Researcher: What is the starting design, and how does it sit on 6-carboxy-5,6,7,8-tetrahydropterin synthase from Alphaproteobacteria?

Target sequence: MLIYKDFTFDSAHVLEGYDKTHPYGRVHGHSFRARVWIKGNPESKNSMITDLGFIDKECENVKVLLDHNTLNNVDGLTNPTLEGLCIFIWKKLIIKFSDLNKIEVHRDQSGEGCIYHGPEKN

Starting binder: MSLLEQLYDAYRDAAPVDPHFAGVYLTMARKEAERIGRRARGRRLSRRERRYLRRMRRAWRAAGMPPPRR

Predicted complex (target, then binder):
């Protein structure tokens, strides 16, 4: 069983290597939608992990790090890309949800997105 | 103050056409001003920097936002 929760955030980043003769084109703001997928086990005695209220609270804790923020200033966000956002959100949530399945980050206005299934297992 | 100036310019350019994101840029500018305005890192501001800060403070006040925390 997979459970999901969506949250949105509005963020901007400054493009590196951009020509300084185009000053107003250096900041790019986007609205993002994240989708967090968690694998539930109905027979698990730890039913609080599948509690939608707990999932919502932890998603809000991640949202406040990104929303209305310049991504270049977010600690732990190496690259302000869709891929980088997926990895960042994964790293924050895997601590709280051992059954974290995947993270999606989308720019719905442009129809672009990334799906991250976590680090490769060996 | 290049990031702070860029955020204000983005706010100004967005304001007539995207009021929602103009507000987002203005909030980001306030946070950036707080990040760089720490007393231990105080330096003399240029005329350009002071002009931008005056414009930003006016915009924050007009939007009902508190000034950046020191």
């Amino acid at each position: 069983m997979l459970i999901y929760k969506d949250f949105t955030f509005d963020s901007a980043h400054v493009l590196e290597g951009y020509d300084k003769t185009h000053p107003y084109g250096r900041v790019h703001g986007h609205s993002f939608r994240a989708r967090v997928w968690i694998k539930g086990n109905p027979e698990s005695k730890n039913s609080m992990i599948t509690d939608l209220g707990f999932i919502d609270k932890e998603c809000e804790n991640v949202k406040v790090l990104l929303d209305h923020n310049t991504l270049n200033n977010v600690d732990g966000l190496t690259n302000p890309t869709l891929e980088g956002l997926c990895i960042f959100i994964w790293k924050k949530l895997i601590i709280k949800f051992s059954d974290l399945n995947k993270i999606e980050v989308h720019r719905d206005q442009s129809g672009e997105g990334c799906i991250y299934h976590g680090p490769e297992k060996n | 103050m290049s990031l702070l100036e860029q955020l204000y310019d983005a706010y100004r350019d967005a304001a007539p056409v995207d009021p929602h994101f103009a507000g987002v840029y203005l909030t980001m500018a306030r946070k950036e001003a707080e990040r760089i305005g720490r007393r231990a890192r105080g330096r003399r501001l240029s005329r350009r920097e002071r002009r931008y800060l005056r414009r930003m403070r006016r915009a924050w006040r007009a939007a009902g936002m508190p000034p950046p925390r020191r």

Modeller: It is a 70-residue minibinder that meets the target with two helices. Every structure and outcome here reflects a computational prediction, and none is a laboratory measurement.

On binder helix 1, L3 rests against target T70, while Q6 and A10 touch target V27. On helix 2, H20 hydrogen-bonds to target D10, F21 covers target D10, G29 and H30, and V24 and T27 meet target H68. Binder Y25 lies against target V27 and hydrogen-bonds to the backbone of target G29, while M28 sits among target S11, A12, H68 and N69. Further along, binder K31 hydrogen-bonds to target N69 and the H68 backbone, and E32 bonds to target N73, which binder R35 also touches.

Researcher: What does K31→Q/E32→P do?

Modeller: It is predicted to weaken binding greatly. Both positions lose their hydrogen bonds to the target, and binder R35 leaves target N73. Proline may also distort helix 2, though the two mutations cannot be judged separately.

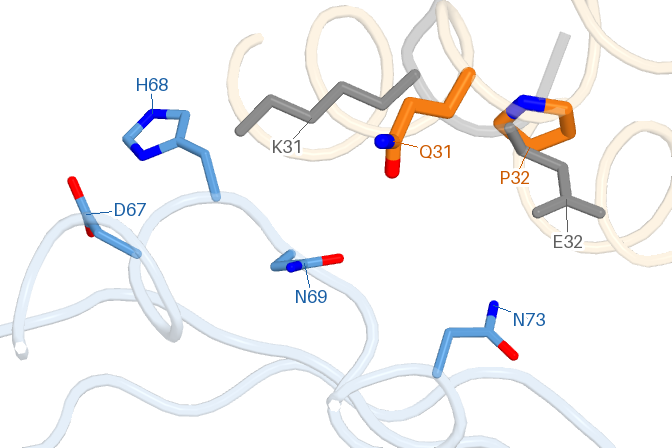
K31→Q/E32→P beside target D67, H68, N69 and N73, with old side chains gray, new ones orange and target residues blue. Throughout, dashed lines are the polar contacts of just the one model drawn; the text follows the consensus of the predictions, so the two can differ.

Researcher: And L3→W/D13→N/K31→M?

Modeller: This variant is predicted to diminish binding. Tryptophan reaches target V14 and V27 and hydrogen-bonds to T70, while binder position 13 stays out of contact. Methionine cannot reproduce lysine's hydrogen bonds, and binder E32 and R35 both release target N73, losses that may outweigh the gains.

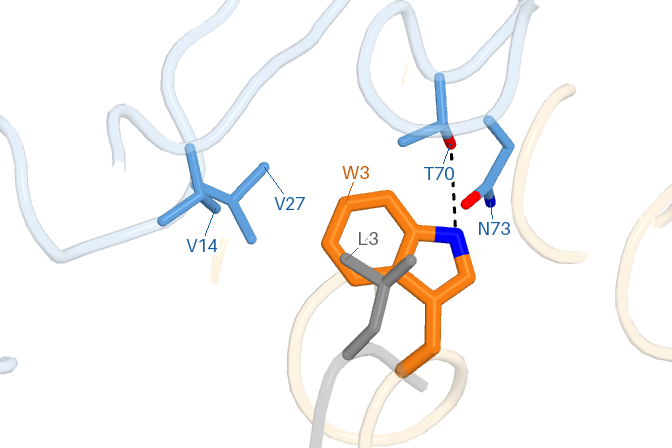
L3→W with target V14, V27, T70 and N73.

Researcher: What about L3→F/A10→G/V24→T?

Modeller: The combination is predicted to weaken binding severely. No reliable placement emerges, so contacts cannot explain it. Glycine might loosen helix 1, and threonine adds polarity where valine lies against target D10 and H68.

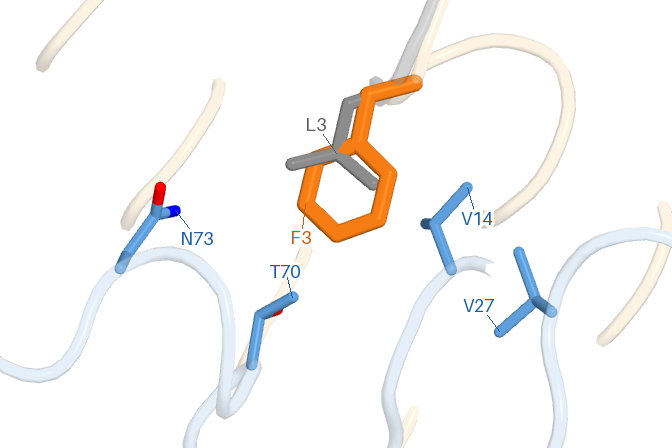
L3→F, laid onto the earlier design's pose, with target V14, V27, T70 and N73.

Researcher: How does A10→L/M28→L fare?

Modeller: Predicted binding is about unchanged, so the starting design remains the incumbent, the best so far. Binder L10 still touches target V27, and L28 keeps methionine's partners except target S11. Elsewhere, binder Q6 gains a hydrogen bond to the target and E32 loses one, perhaps an even trade.

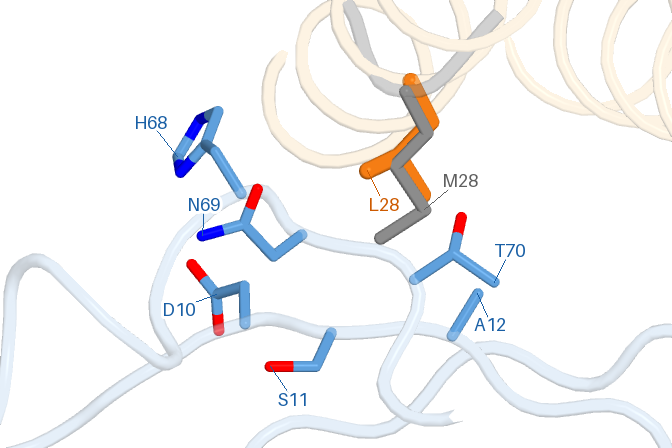
M28→L among target S11, A12, H68 and N69.

Researcher: What happens with L3→Y/A10→M/H20→R?

Modeller: They are predicted to diminish binding sharply. Tyrosine adds target V14, V27 and a hydrogen bond to T70, methionine keeps target V27, and arginine forms a salt bridge with target D10. Binder E32 loses its bond to target N73 and a little packing disappears, but the contacts hardly explain so large a drop.

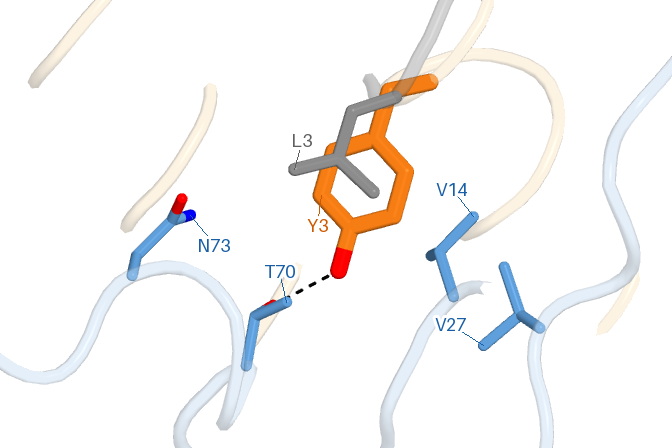
L3→Y with target V14, V27, T70 and N73.

Researcher: And Y25→F/E32→K?

Modeller: This pair is predicted to weaken binding greatly. Phenylalanine keeps the ring's packing but lacks the hydroxyl that bonds to the target G29 backbone. Binder K32 and R35 both fall away from target N73, and binder R48 approaches the likewise positive target K20. Any of these could contribute.

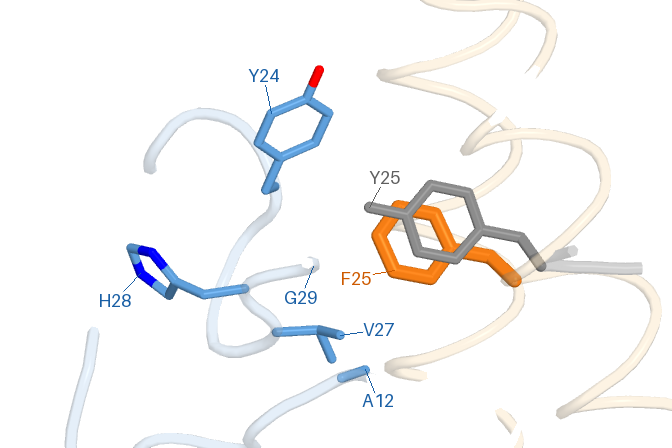
Y25→F near target A12, V27, H28 and G29.

Researcher: What does L3→M/M28→A do?

Modeller: It is predicted to strengthen binding, and becomes the incumbent. Flexible M3 spans target V27, T70 and N72, where leucine reaches only T70. Alanine retains just target N69, but binder Y25 shifts from target V27 to A12 and H28, and binder L7 picks up target V27. A smaller residue at 28 may let its neighbours settle closer, although either mutation could drive the gain.

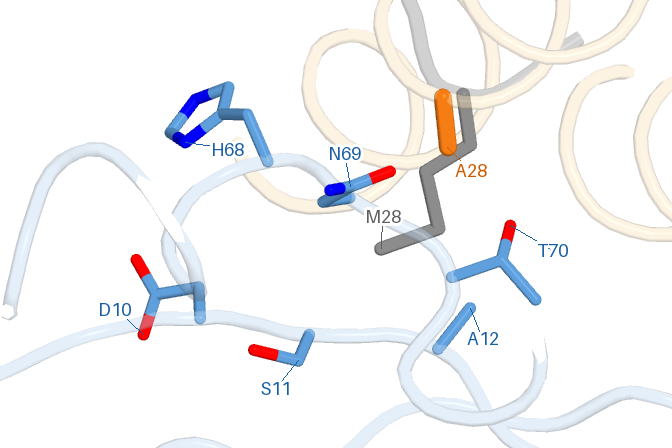
M28→A among target S11, A12, H68 and N69.

Researcher: From there, what about K31→F/E32→I/R35→K?

Modeller: That set is predicted to diminish binding. Phenylalanine and isoleucine still touch target N69 and N73 respectively, but their side chains cannot hydrogen-bond to the target D67 and H68 backbone or to N73, as the incumbent's do. Binder K35 only grazes target N73. This polar patch seems poorly served by packing alone.

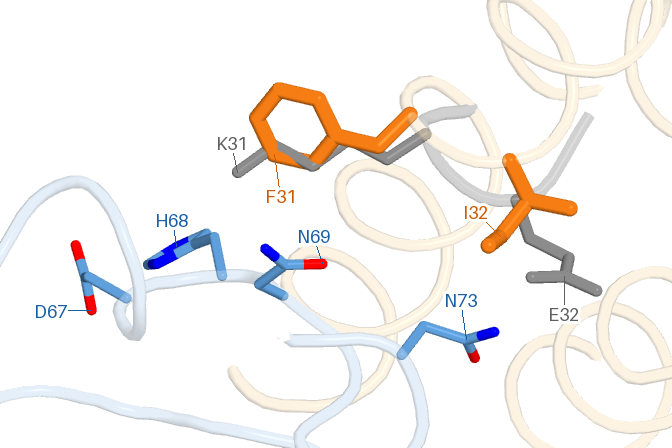
K31→F/E32→I beside target D67, H68, N69 and N73.

Researcher: And E49→T/A59→L?

Modeller: These mutations are predicted to boost binding, and both are carried forward. They lie on helix 3, with no lasting target contact before or after, so contacts offer no explanation. An effect on the binder's own fold is possible.

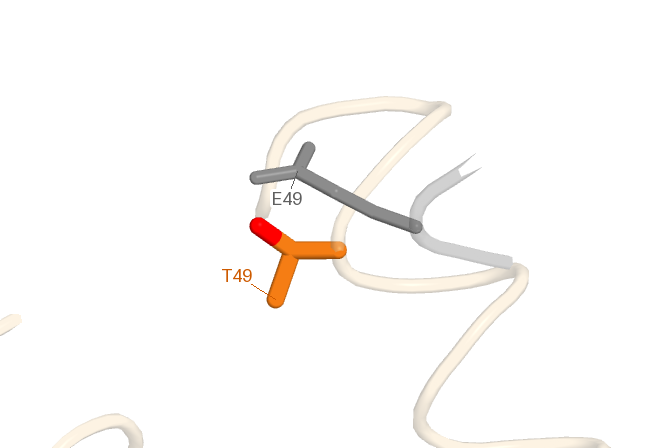
E49→T, with no target residue close enough to be drawn.

Researcher: How does V17→Y/K31→R compare?

Modeller: It is predicted to leave binding much the same, and neither mutation is kept. Binder position 17 sits in a loop, off the interface. Arginine bonds to the backbone of target V64 and D67 instead of D67 and H68, apparently a comparable arrangement.

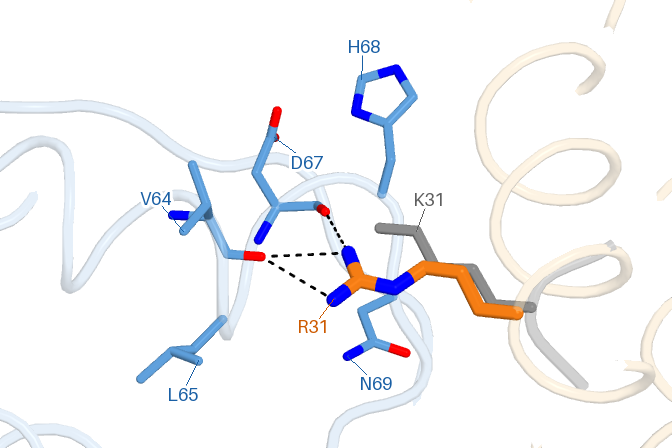
K31→R beside target V64, D67, H68 and N69.

Researcher: What about L7→M/T27→V/K31→L?

Modeller: Together they are predicted to weaken binding substantially. Methionine makes fuller contact with target V27, and the new valine still meets target H68. Leucine touches target N69 but gives up lysine's backbone hydrogen bonds, a plausible cost alongside binder Y25 losing target H28.

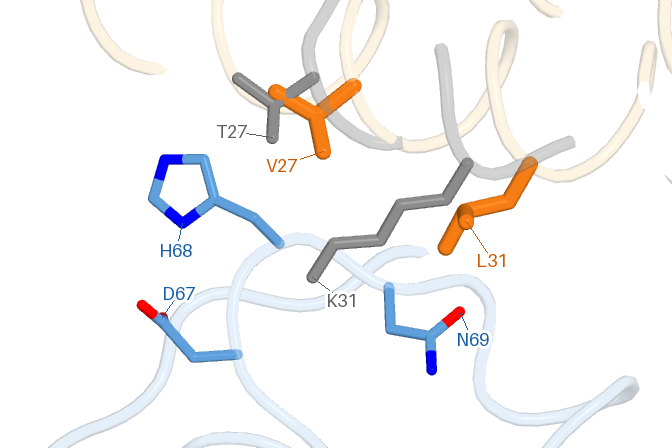
T27→V/K31→L near target D67, H68 and N69.

Researcher: And T27→Y/K31→R/E32→D?

Modeller: This variant is predicted to strengthen binding and takes over as the incumbent. Tyrosine lies against target H68, arginine bonds to the target V64 and D67 backbone, and aspartate preserves the bond to target N73. Since K31→R also appears in a variant with no net change, the gain may come from the broader aromatic surface, the shorter acid or the combination.

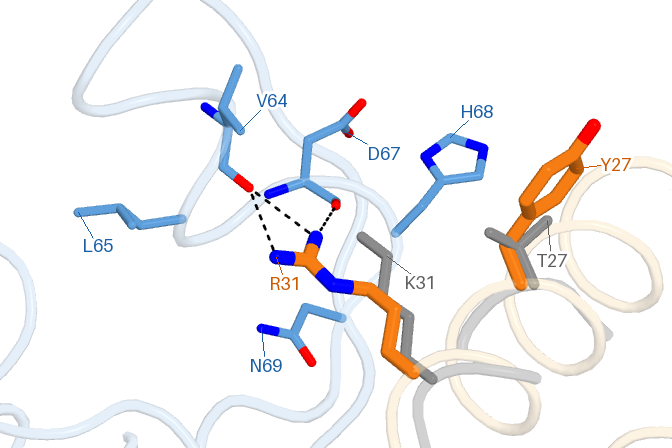
T27→Y/K31→R beside target V64, D67, H68 and N69.

Researcher: What does Y27→H/R31→Q do?

Modeller: It is predicted to diminish binding. Histidine still meets target H68 and glutamine target N69, but the bonds to the target V64 and D67 backbone vanish. Glutamine is probably too short to replace arginine there.

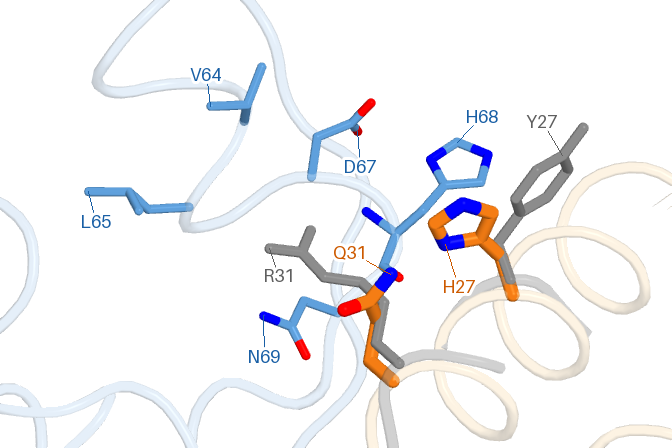
Y27→H/R31→Q beside target V64, D67, H68 and N69.

Researcher: How about V24→K/Y25→F?

Modeller: The pair is predicted to weaken binding drastically. The binder's position becomes uncertain, leaving only inference: lysine may be too long for valine's place by target D10 and H68, and phenylalanine again removes the hydroxyl that bonds to target G29.

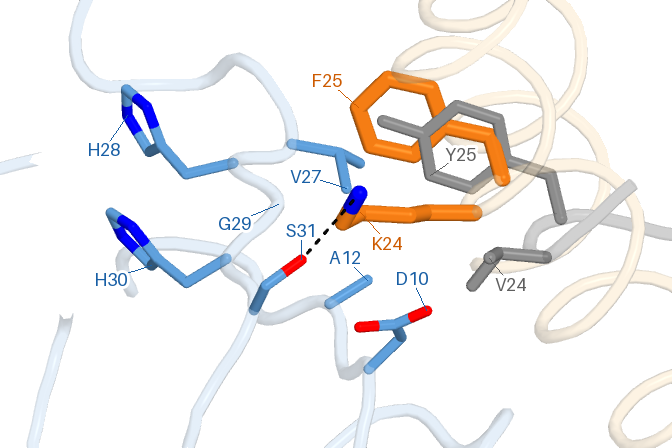
V24→K/Y25→F near target D10, A12, H28 and G29.

Researcher: And R31→H/R35→H?

Modeller: These are predicted to diminish binding greatly. Binder H31 keeps target N69 without arginine's backbone bonds, and H35 loses target N73. Shorter and mostly neutral, histidine seems to lack the reach for either role.

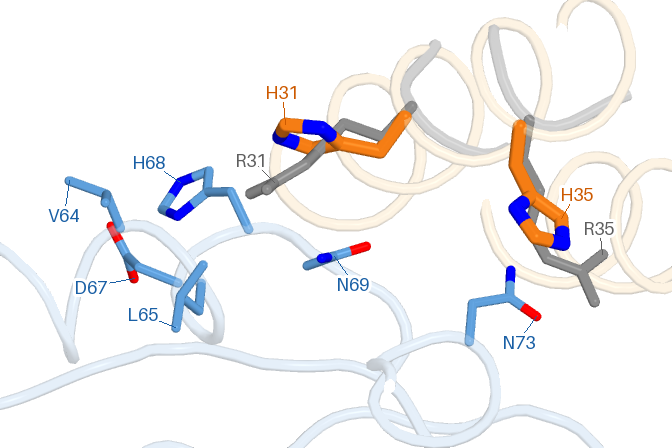
R31→H/R35→H with target V64, D67, N69 and N73.

Researcher: What happens with L7→K/R31→N?

Modeller: Binding is predicted to weaken severely, and there is no dependable pose to inspect. Lysine puts a charge where leucine meets the hydrophobic target V27, while asparagine probably falls short of the target backbone that arginine reaches.

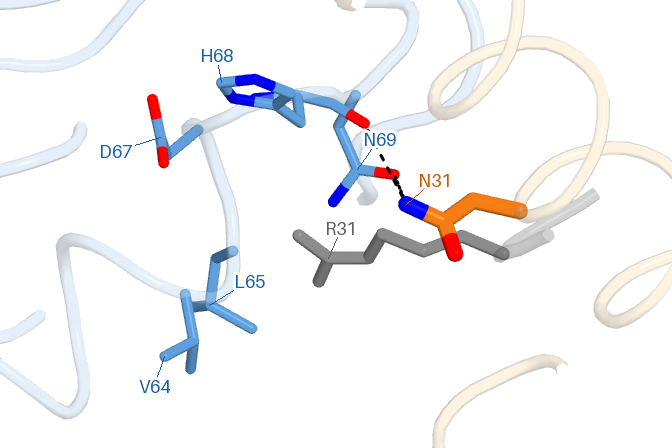
R31→N beside target V64, D67, H68 and N69.

Researcher: And Q6→W/Y25→D?

Modeller: This variant is predicted to diminish binding sharply, again without a trustworthy placement. Aspartate removes the ring that covers target A12, H28 and G29, and tryptophan might crowd target V27, but neither effect is isolated.

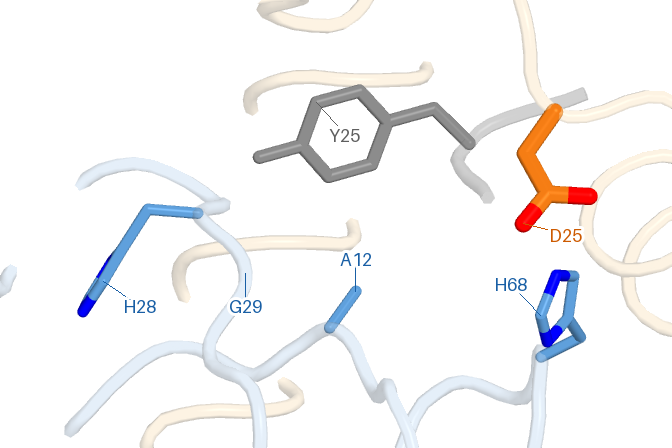
Y25→D, laid onto the earlier design's pose, with target A12, H28, G29 and H68.

Researcher: What about M3→L/R31→Q?

Modeller: It is predicted to weaken binding greatly. Leucine keeps target T70 but loses V27 and N72, and glutamine again drops the backbone bonds. A new hydrogen bond from binder Q6 to the target V27 backbone apparently does not compensate.

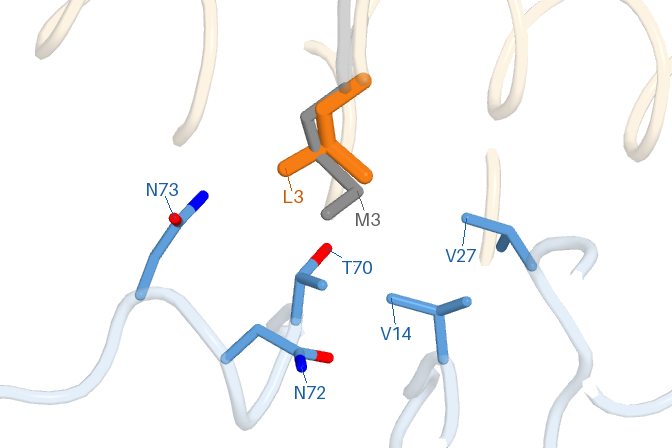
M3→L with target V14, V27, T70 and N72.

Researcher: Which design is best overall?

Modeller: The incumbent, carrying L3→M/T27→Y/M28→A/K31→R/E32→D/E49→T/A59→L. Together these mutations are predicted to boost binding greatly over the start, and the interface is modelled with confidence.

Final sequence: MSMLEQLYDAYRDAAPVDPHFAGVYLYAARRDAERIGRRARGRRLSRRTRRYLRRMRRLWRAAGMPPPRR

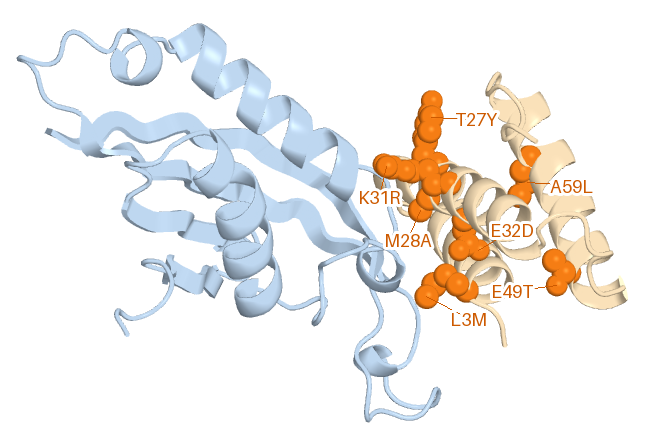
The whole final complex, with the target pale blue, the binder pale orange and side chains that differ from the start as orange spheres.

Researcher: So what does this target want from a binder?

Modeller: The mutations come in groups, so individual preferences are inferences. The predictions favor a long, positive hydrogen-bond donor, lysine or arginine, at binder position 31, reaching the target backbone around D67. They favor tyrosine at 25, with its hydroxyl on target G29, and an acid at 32 with arginine at 35 to hold target N73. Methionine at 3 paired with a small alanine at 28 suits the surface, as do a hydrophobic residue at 7 against target V27 and tyrosine at 27 against target H68. Binder H20, F21 and V24 remain around target D10, and T49 with L59 appears to help from outside the interface.

The predictions disfavor shorter or hydrophobic side chains at binder position 31, losing the hydroxyl at 25 or the acid at 32, lysine at 7 or 24, and proline or glycine at the helical positions tried. Aromatics at 3 can add contacts, yet appear only in variants with weaker predicted binding, so preserving the hydrogen bonds of helix 2 looks more valuable than adding bulk.